# Side-chain chemistry at a minibinder interface with ClpS

A binder for this site must cover hydrophobic side chains while accommodating the charged groups, mostly acidic, that lie among them. Burying the former is generally favourable, whereas stripping water from the latter is costly without a polar partner. The target is the ATP-dependent Clp protease adaptor ClpS from Leptospiraceae.

Target sequence: MLRQEEKATPLARENPGVQIKGQQNKQPHRLFRVRIMDNDYNTYEQVIRICMKALSIGFEEALQIALAVDHNGHADVFHGDETSARQVAAVISSIGIEVRVEPLTAS

Starting minibinder, 82 residues: MKKPPKKKKKRKRRKIKPGGGGDEAILEEMLELLEEMMDRLAKLIKRKMEEGKNSEEIRFLMSIFYILFQIEQILEEALERL

The predicted pose of the binder on its target:
């Protein structure tokens, strides 16, 4: 419970030189996984169509995802940076299917 | 995934009073049959993939699934416009 909240006034942007805000780019990329979960109300067509759209993949790959969801109860459909993973998850969630976005940290 | 109704519990929703007569009920029945066909075909495809069968047969089955997938979308649109 470290109150990391100390953000008292880091503001000071200003100065000169280069107030780099891009310093966050020094952090190694962190991969995230997007996992979709089975349910009993979405049809194959709904899942296939939204996966094609969200992942920019063709019908055959999307069908394989739907088959995995139906058979295994879930499917991992995307790995990438957090921003991309959350964008993909938002599109897929639009049909009401549960989507989990989790970091791929060595557990 | 939505599955075809089991033999026991499927009677719950089929009593929608069709405002437009039998056309809507016929299309709804066709959609249910199509979803059952797709479920059975999906299980067949999955079984062939697990057996390590050749990719040509699997692609053929997936092509049939694709046609059913297109028909389902059209039927759902038709039902919404009725």
């Amino acid at each position: 419970m470290l109150r990391q909240e100390e953000k008292a006034t880091p503001l000071a942007r200003e100065n000169p030189g280069v107030q780099i805000k891009g310093q966050q780019n020094k952090q190694p990329h962190r991969l995230f996984r997007v996992r979709i979960m089975d349910n009993d109300y979405n049809t194959y067509e709904q899942v296939i169509r939204i996966c094609m759209k969200a992942l920019s993949i063709g019908f055959e790959e999307a069908l394989q995802i739907a088959l995995a969801v139906d058979h295994n109860g879930h499917a991992d459909v995307f790995h990438g940076d957090e921003t991309s993973a959350r964008q993909v998850a938002a599109v897929i969630s639009s049909i009401g299917i549960e989507v989990r976005v989790e970091p791929l940290t060595a557990s | 995934m939505k599955k075809p109704p089991k033999k026991k519990k499927k009677r719950k929703r089929r009593k929608i009073k069709p405002g437009g007569g039998g056309d809507e009920a016929i299309l709804e029945e066709m959609l249910e049959l199509l979803e059952e066909m797709m479920d059975r075909l999906a299980k067949l495809i999955k079984r062939k993939m697990e057996e390590g069968k050749n990719s040509e047969e699997i692609r053929f089955l997936m092509s049939i699934f694709y046609i059913l997938f297109q028909i389902e979308q059209i039927l759902e649109e038709a039902l919404e416009r009725l």

All structures and binding outcomes here are computational estimates, and none has been measured. The binder meets ClpS through its N-terminal loop and two helices. Each round makes substitutions in the reference, meaning the best binder so far.

## 1. R47K and Y66K

Binder Arg47, in helix 1, has no steady target contact, while Tyr66, in helix 2, rests against target Phe59. Provided both substitutions are present, the binder's hold is predicted to tighten, and this design becomes the reference. Lys66 still meets Phe59, Lys47 has no partner, and binder Lys46 gains a salt bridge to target Asp70. Added positive charge may suit this acidic site, though neither substitution is isolated.

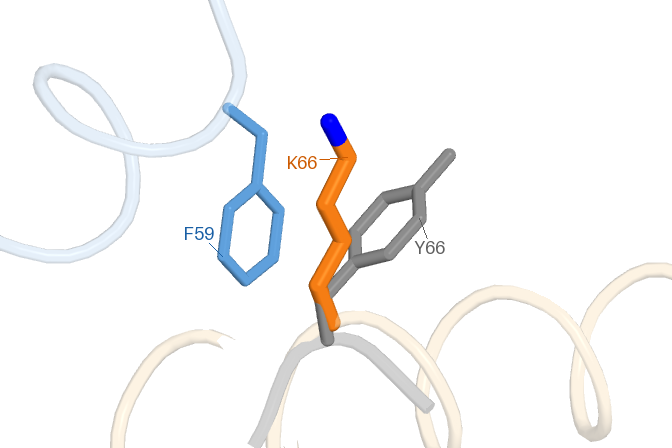
Y66K beside target Phe59, with the old side chain gray, the new one orange and the target blue. Throughout, dashed lines are the polar contacts of just the one model drawn; the text counts only contacts that most of the models share.

## 2. E32D and K46I

In helix 1, Glu32 has no target partner, whereas Lys46 pairs with target Asp70 and touches His71. The modelled complex is likely far looser than with the reference. Ile46 meets target Leu63 instead, the binder shifts, and its N-terminal loop loses backbone hydrogen bonds. A hydrophobic residue here may favour a poorer placement.

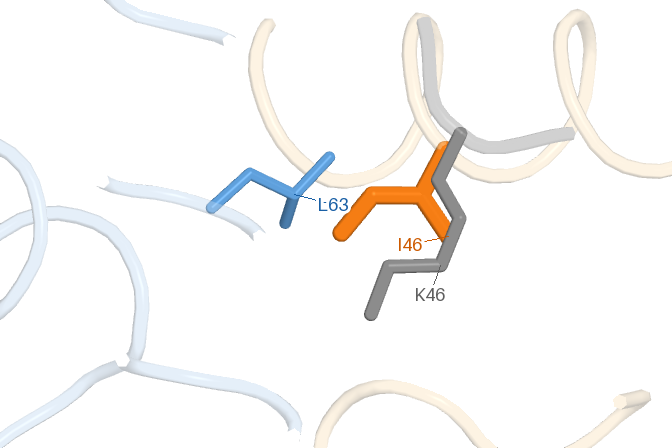
K46I near target Leu63, with the old binder overlaid on the new pose.

## 3. D39E and E72L

Asp39 in helix 1 grazes target Tyr44, and Glu72 in helix 2 lies against the like-charged target Glu45. The variant is predicted to bind more weakly than the reference. Glu39 reaches target Thr43 and hydrogen-bonds to the Tyr44 backbone, while Leu72 stays against Glu45. Binder Phe65 loses contact with Tyr44, which may outweigh these gains.

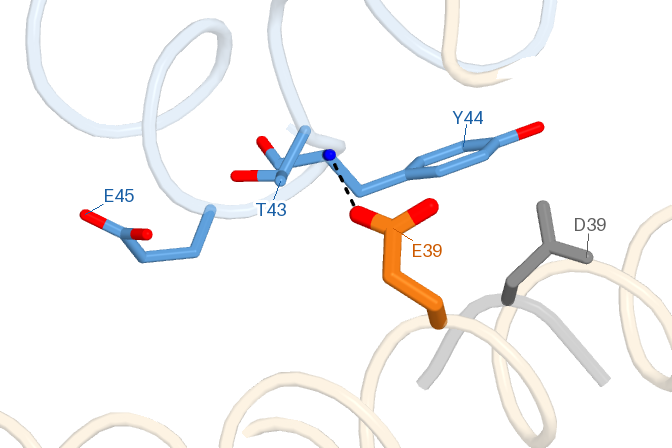
D39E with target Thr43, Tyr44 and Glu45.

## 4. I45S and E50A

In helix 1, Ile45 brushes target Leu67, and Glu50 hydrogen-bonds to target His71. With these substitutions, the binder is predicted to grip far worse. Neither smaller residue keeps a steady contact. Serine may also destabilise the helix, being a poor helix former.

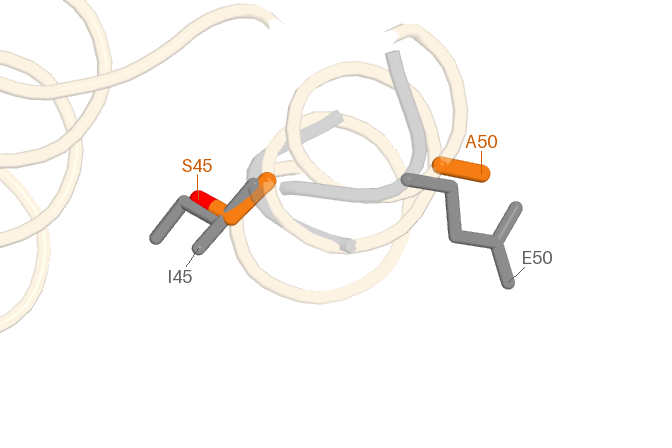
E50A and I45S, with the old binder overlaid on the new pose and no target residue near enough to draw.

## 5. M1I and M62K

Binder Met1 lies among target Tyr44, Val47, Ala66, Val69 and Asp70, while Met62 in helix 2 touches target Glu60 and Leu63. The substituted form is computed to perform better and becomes the reference. Ile1 keeps the backbone hydrogen bonds to target Asp38 and Asn39, trading Ala66 and Val69 for Thr43. Lys62 forms a salt bridge with Glu60 and still touches Leu63, a plausible but unisolated source of the gain. The binder's Lys46 salt bridge and Glu50 hydrogen bond disappear, so neither seems essential.

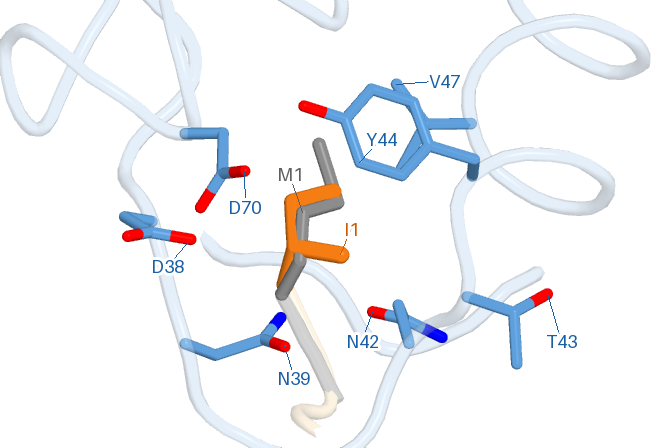
M1I with target Asp38, Asn39, Thr43, Tyr44, Val47 and Asp70.

## 6. E50D and F65L

Binder Glu50 now lacks a steady contact, while Phe65 in helix 2 spans target Tyr44, Ile48, Phe59 and Leu63. With both substitutions present, the hold is expected to loosen greatly. Asp50 only grazes target His71, and Leu65 retains just Phe59 and Leu63. Leucine is probably too small to cover this hydrophobic patch.

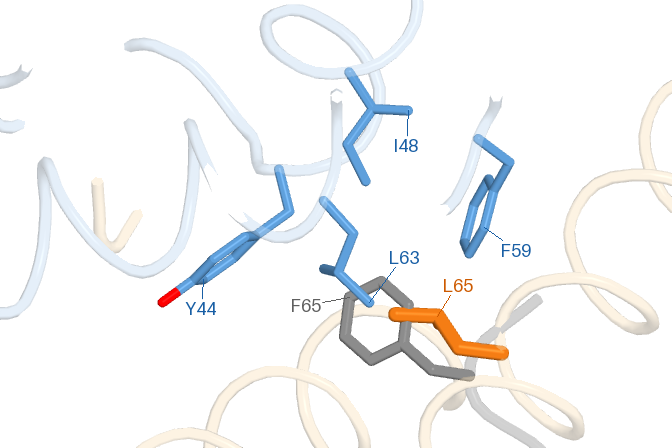
F65L with target Tyr44, Ile48, Phe59 and Leu63.

## 7. K46I and E50D

Binder Lys46 touches target His71, and binder Glu50 has no partner. This complex is predicted to be much looser than the reference complex. Asp50 makes no steady contact, while Ile46 settles against target Tyr44 and Leu63 as the binder moves. The resemblance to round 2 suggests that K46I drives the displacement.

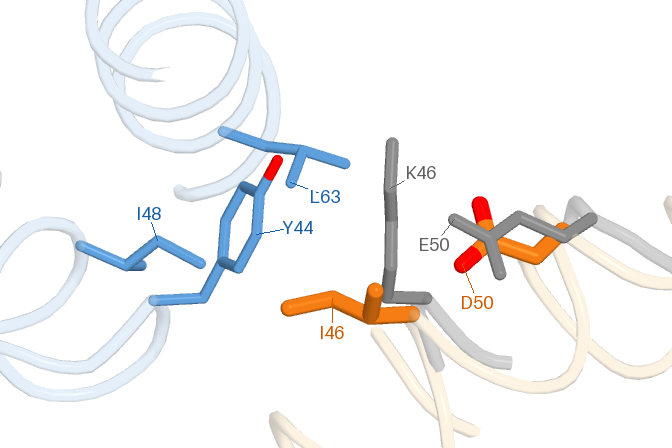
K46I and E50D near target Tyr44, Ile48 and Leu63, with the old binder overlaid on the new pose.

## 8. E35L and F69H

Glu35 in helix 1 skims target Thr43, while Phe69 in helix 2 nestles among target Glu45, Ile48, Arg49, Met52 and Phe59. The variant is expected to bind far more weakly than the reference. It cannot be placed confidently on the target, so contacts offer no explanation.

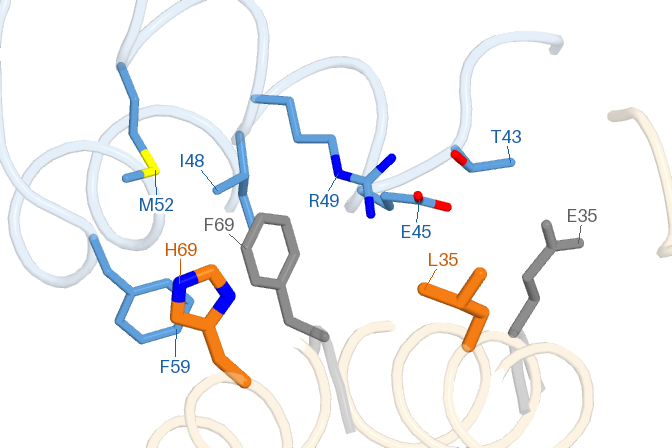
F69H and E35L with target Thr43, Glu45, Ile48, Arg49, Met52 and Phe59.

## 9. K66H and Q73L

In helix 2, Lys66 meets target Phe59 and Gln73 meets target Glu45. With these substitutions, the modelled grip is about the same, and the reference stands. Both new residues keep the same partners, suggesting some tolerance at these positions.

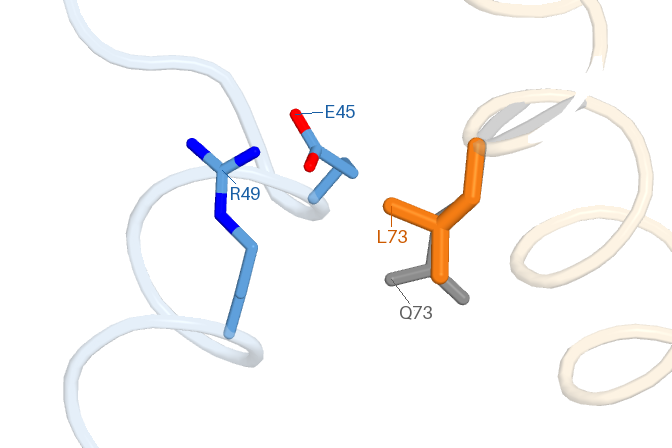
Q73L with target Glu45 and Arg49.

## 10. K43H and F69V

Lys43 in helix 1 scarcely reaches target Asp70, and binder Phe69 covers the patch around target Ile48 and Met52. This form is predicted to perform far worse than the reference. His43 touches target Tyr44, but Val69 has no steady contact, probably because valine is too short.

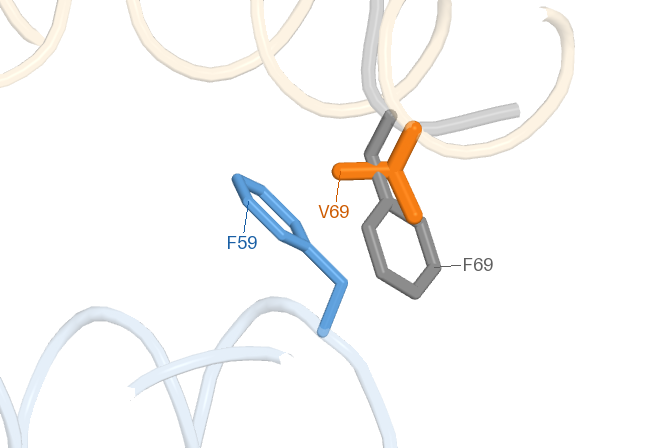
F69V near target Phe59, with the old binder overlaid on the new pose.

## 11. I1V and K66Q

Binder Ile1 hydrogen-bonds through its backbone to target Asp38 and Asn39, while binder Lys66 rests on target Phe59. Once both are replaced, the predicted hold loosens sharply. Gln66 keeps its partner, but Val1 loses the Asn39 bond, and binder Lys2 and Lys3 lose their interactions with target Tyr41 and Asp70, respectively. The smaller terminal residue may seat the whole loop less well.

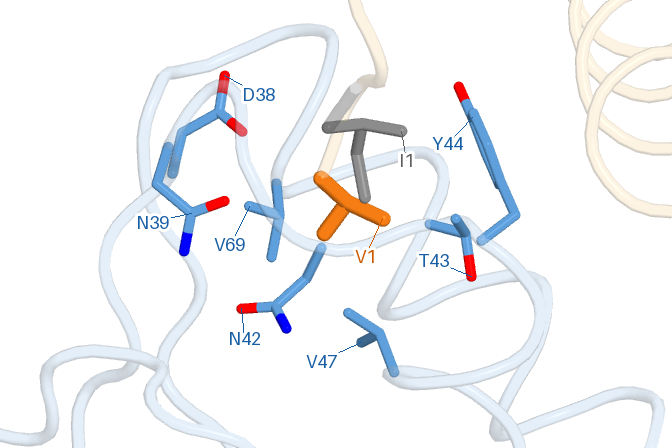
I1V with target Asp38, Asn39, Tyr44, Val47 and Val69.

## 12. A42V and F69R

Ala42 in helix 1 abuts target Tyr44, and binder Phe69 occupies the target's Ile48 patch. The new complex is computed to be far looser than with the reference. The binder shifts, Val42 adds a contact with Ile48, and Arg69 touches only target Arg49. A cation probably suits this largely nonpolar patch poorly, though extra bulk at position 42 may contribute.

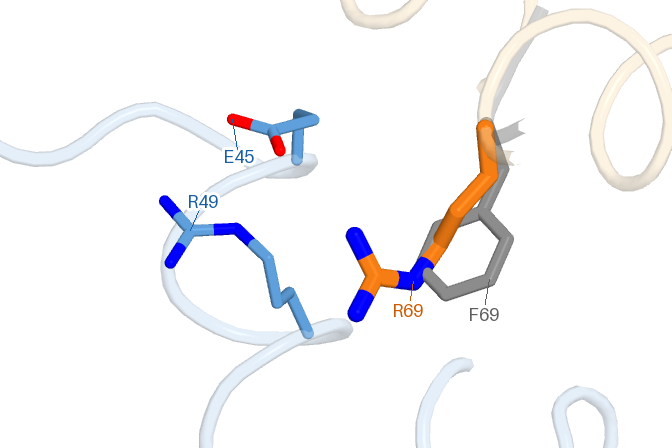
F69R near target Glu45 and Arg49, with the old binder overlaid on the new pose.

## 13. M38L and F69S

Met38 in helix 1 lightly touches target Tyr44 and Glu45, while binder Phe69 reaches across target Ile48, Met52 and Phe59. The variant is predicted to show much weaker binding than the reference. Leu38 has no steady partner and Ser69 meets only Glu45, which probably leaves the hydrophobic surface uncovered.

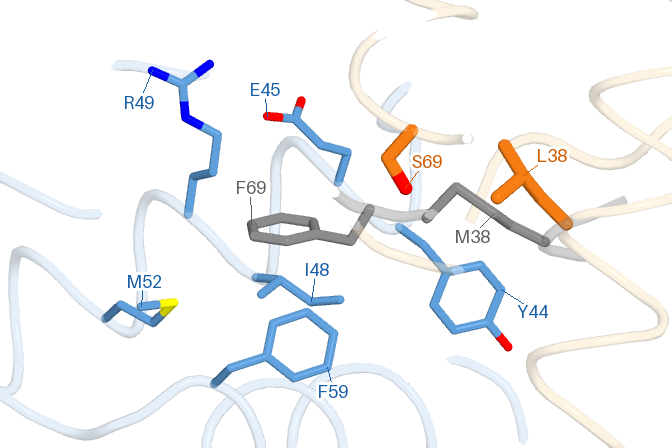
F69S and M38L with target Tyr44, Glu45, Ile48, Arg49, Met52 and Phe59.

## 14. A42S and F69M

Binder Ala42 sits against target Tyr44, and binder Phe69 against the patch containing target Met52. With these substitutions, the binder is expected to grip far worse. Ser42 keeps its partner. Met69 retains target Ile48, Arg49 and Phe59 and adds a backbone hydrogen bond to Arg49, but loses Glu45 and Met52. A flexible hydrophobic chain seems a poor substitute for a flat ring.

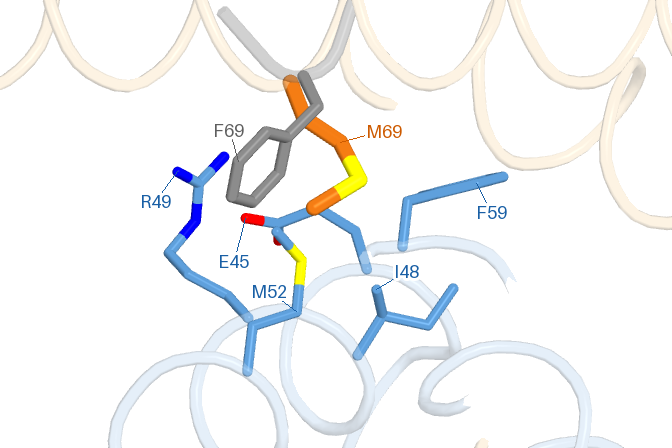
F69M near target Glu45, Ile48, Arg49, Met52 and Phe59, with the old binder overlaid on the new pose.

## 15. K43L and F69I

Binder Lys43 grazes target Asp70, and binder Phe69 covers target Ile48 and its neighbours. This form is computed to perform far worse than the reference. Leu43 reaches target Tyr44, but Ile69 only skims the patch, and binder Phe65 loses target Tyr44 and Leu63. Helix 2 apparently sits less snugly.

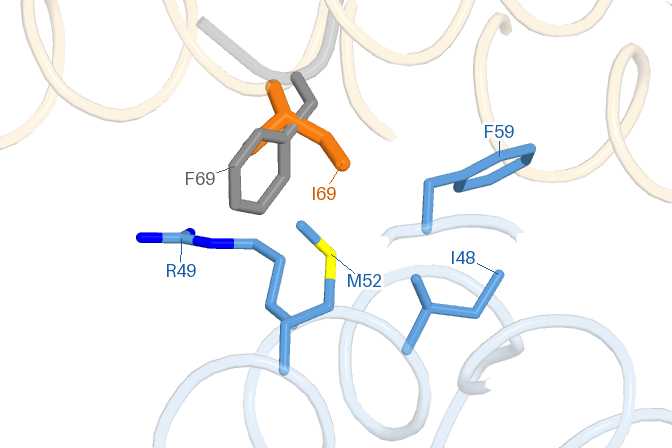
F69I near target Ile48, Arg49, Met52 and Phe59, with the old binder overlaid on the new pose.

## 16. K2I and E76R

Lys2 in the binder's loop touches target Tyr41 and Thr43 and shares a backbone hydrogen bond with Asn42. Glu76 in helix 2 lies near target Glu45. Provided both substitutions are present, the hold is predicted to loosen. Ile2 keeps the backbone bond but trades Thr43 for target Asp40, while Arg76 forms a salt bridge with Glu45. Losing a cation beside the acidic target loop may cost more than the new bridge returns.

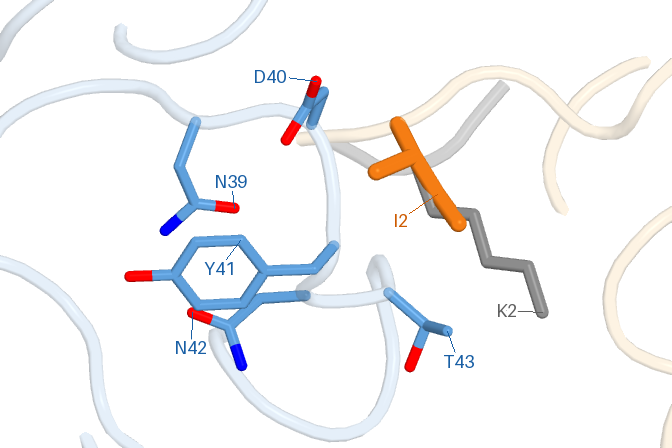
K2I with target Asn39, Asp40, Tyr41, Asn42 and Thr43.

## 17. M49Q and K66H

Met49 in helix 1 brushes target Gln64 and Leu67, and binder Lys66 touches target Phe59. The resulting complex is predicted to be tighter, and this design becomes the reference. Binder Gln49 and Lys62 both hydrogen-bond to Gln64, while His66 stays on Phe59. Since K66H brings no evident gain alongside Q73L in round 9, these bonds are a plausible explanation, although M49Q is not tested alone.

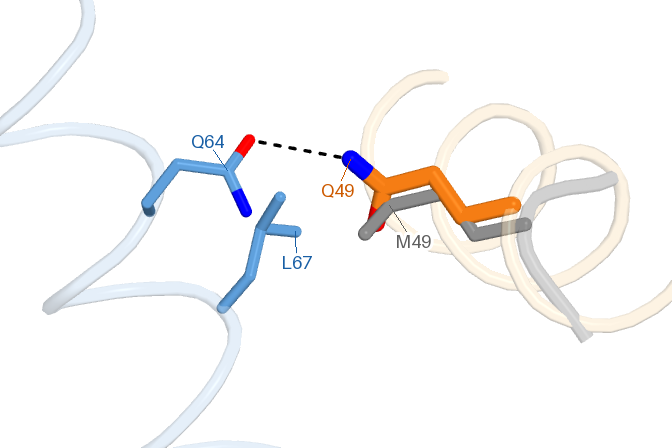
M49Q with target Gln64 and Leu67.

## 18. K2Q and F65Y

Binder Lys2 contacts target Tyr41, Asn42 and Thr43, while binder Phe65 spans target Tyr44, Ile48, Phe59 and Leu63. The variant is expected to bind far more weakly than the reference. Gln2 trades Thr43 for target Asp40, Tyr65 hydrogen-bonds to target Glu45 but leaves Tyr44, and binder Lys62 loses its salt bridge. Either the added hydroxyl or the lost charge could be responsible.

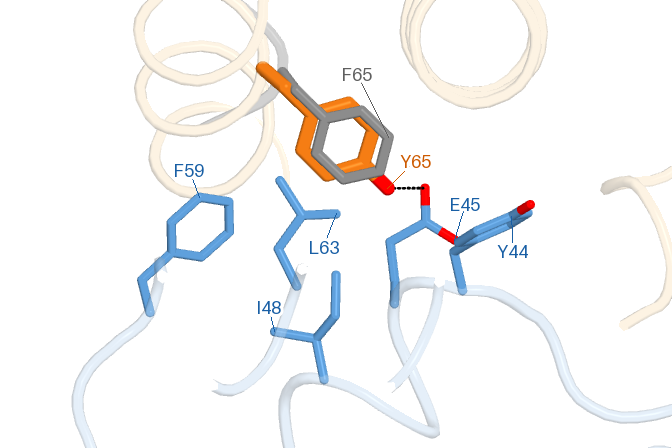
F65Y with target Tyr44, Glu45, Ile48, Phe59 and Leu63.

## 19. Q49S and F69I

Binder Gln49 hydrogen-bonds to target Gln64, and binder Phe69 fills the patch around target Ile48. With these substitutions, the predicted grip is far worse. Both hydrogen bonds to Gln64 vanish, and Ile69 touches target Tyr44, Glu45 and Ile48 while missing Arg49, Met52 and Phe59. Both replacements probably lack the necessary reach.

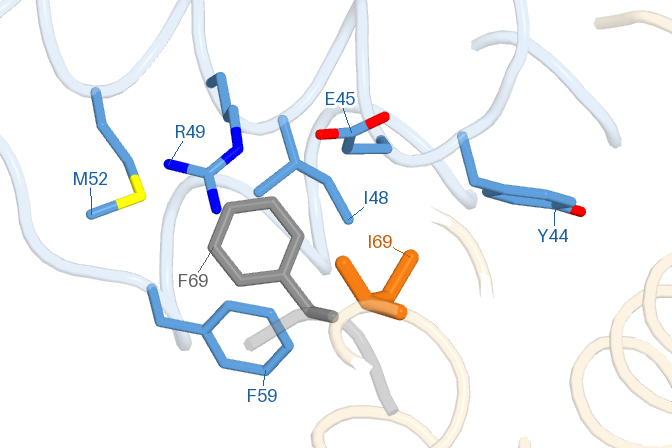
F69I with target Tyr44, Glu45, Ile48, Arg49, Met52 and Phe59.

## What the predictions favour

The best design is the round 17 reference, carrying M1I, R47K, M49Q, M62K and Y66H. It has a confidently modelled interface and is predicted to bind far better than the starting design.

Final sequence: IKKPPKKKKKRKRRKIKPGGGGDEAILEEMLELLEEMMDRLAKLIKKKQEEGKNSEEIRFLKSIFHILFQIEQILEEALERL

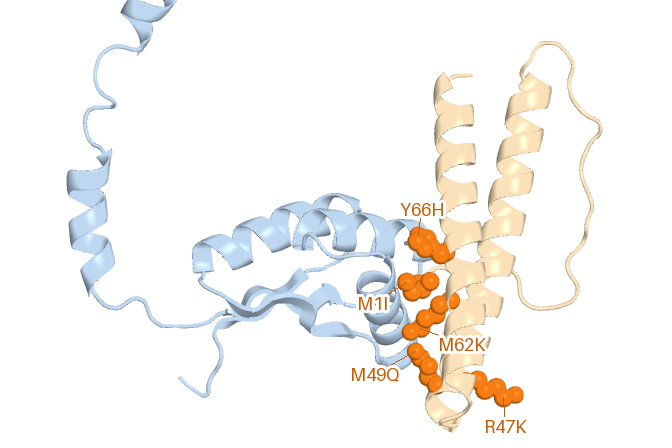
The final complex, with the target pale blue, the binder pale orange and side chains that differ from the start as orange spheres.

Because substitutions come in pairs, preferences at single positions remain inferences. The clearest is for phenylalanine at binder positions 65 and 69, covering the hydrophobic surface around target Ile48 and Phe59. Every variant replacing either ring, whether with an aliphatic, polar, charged or other aromatic residue, is predicted to bind far worse.

In the binder's N-terminal loop, the predictions favour isoleucine over valine at position 1, followed by lysines, with backbone hydrogen bonds to target Asp38, Asn39 and Asn42 intact. Around the hydrophobic patch they favour long polar side chains: binder Lys62 for target Glu60, binder Gln49 for target Gln64, and binder Lys46 beside target His71. Binder position 66 accepts either lysine or histidine.

The predictions argue against isoleucine at position 46, against removing the charge at position 2, and above all against gaining a hydrogen bond or salt bridge at the expense of the packing of the two phenylalanines.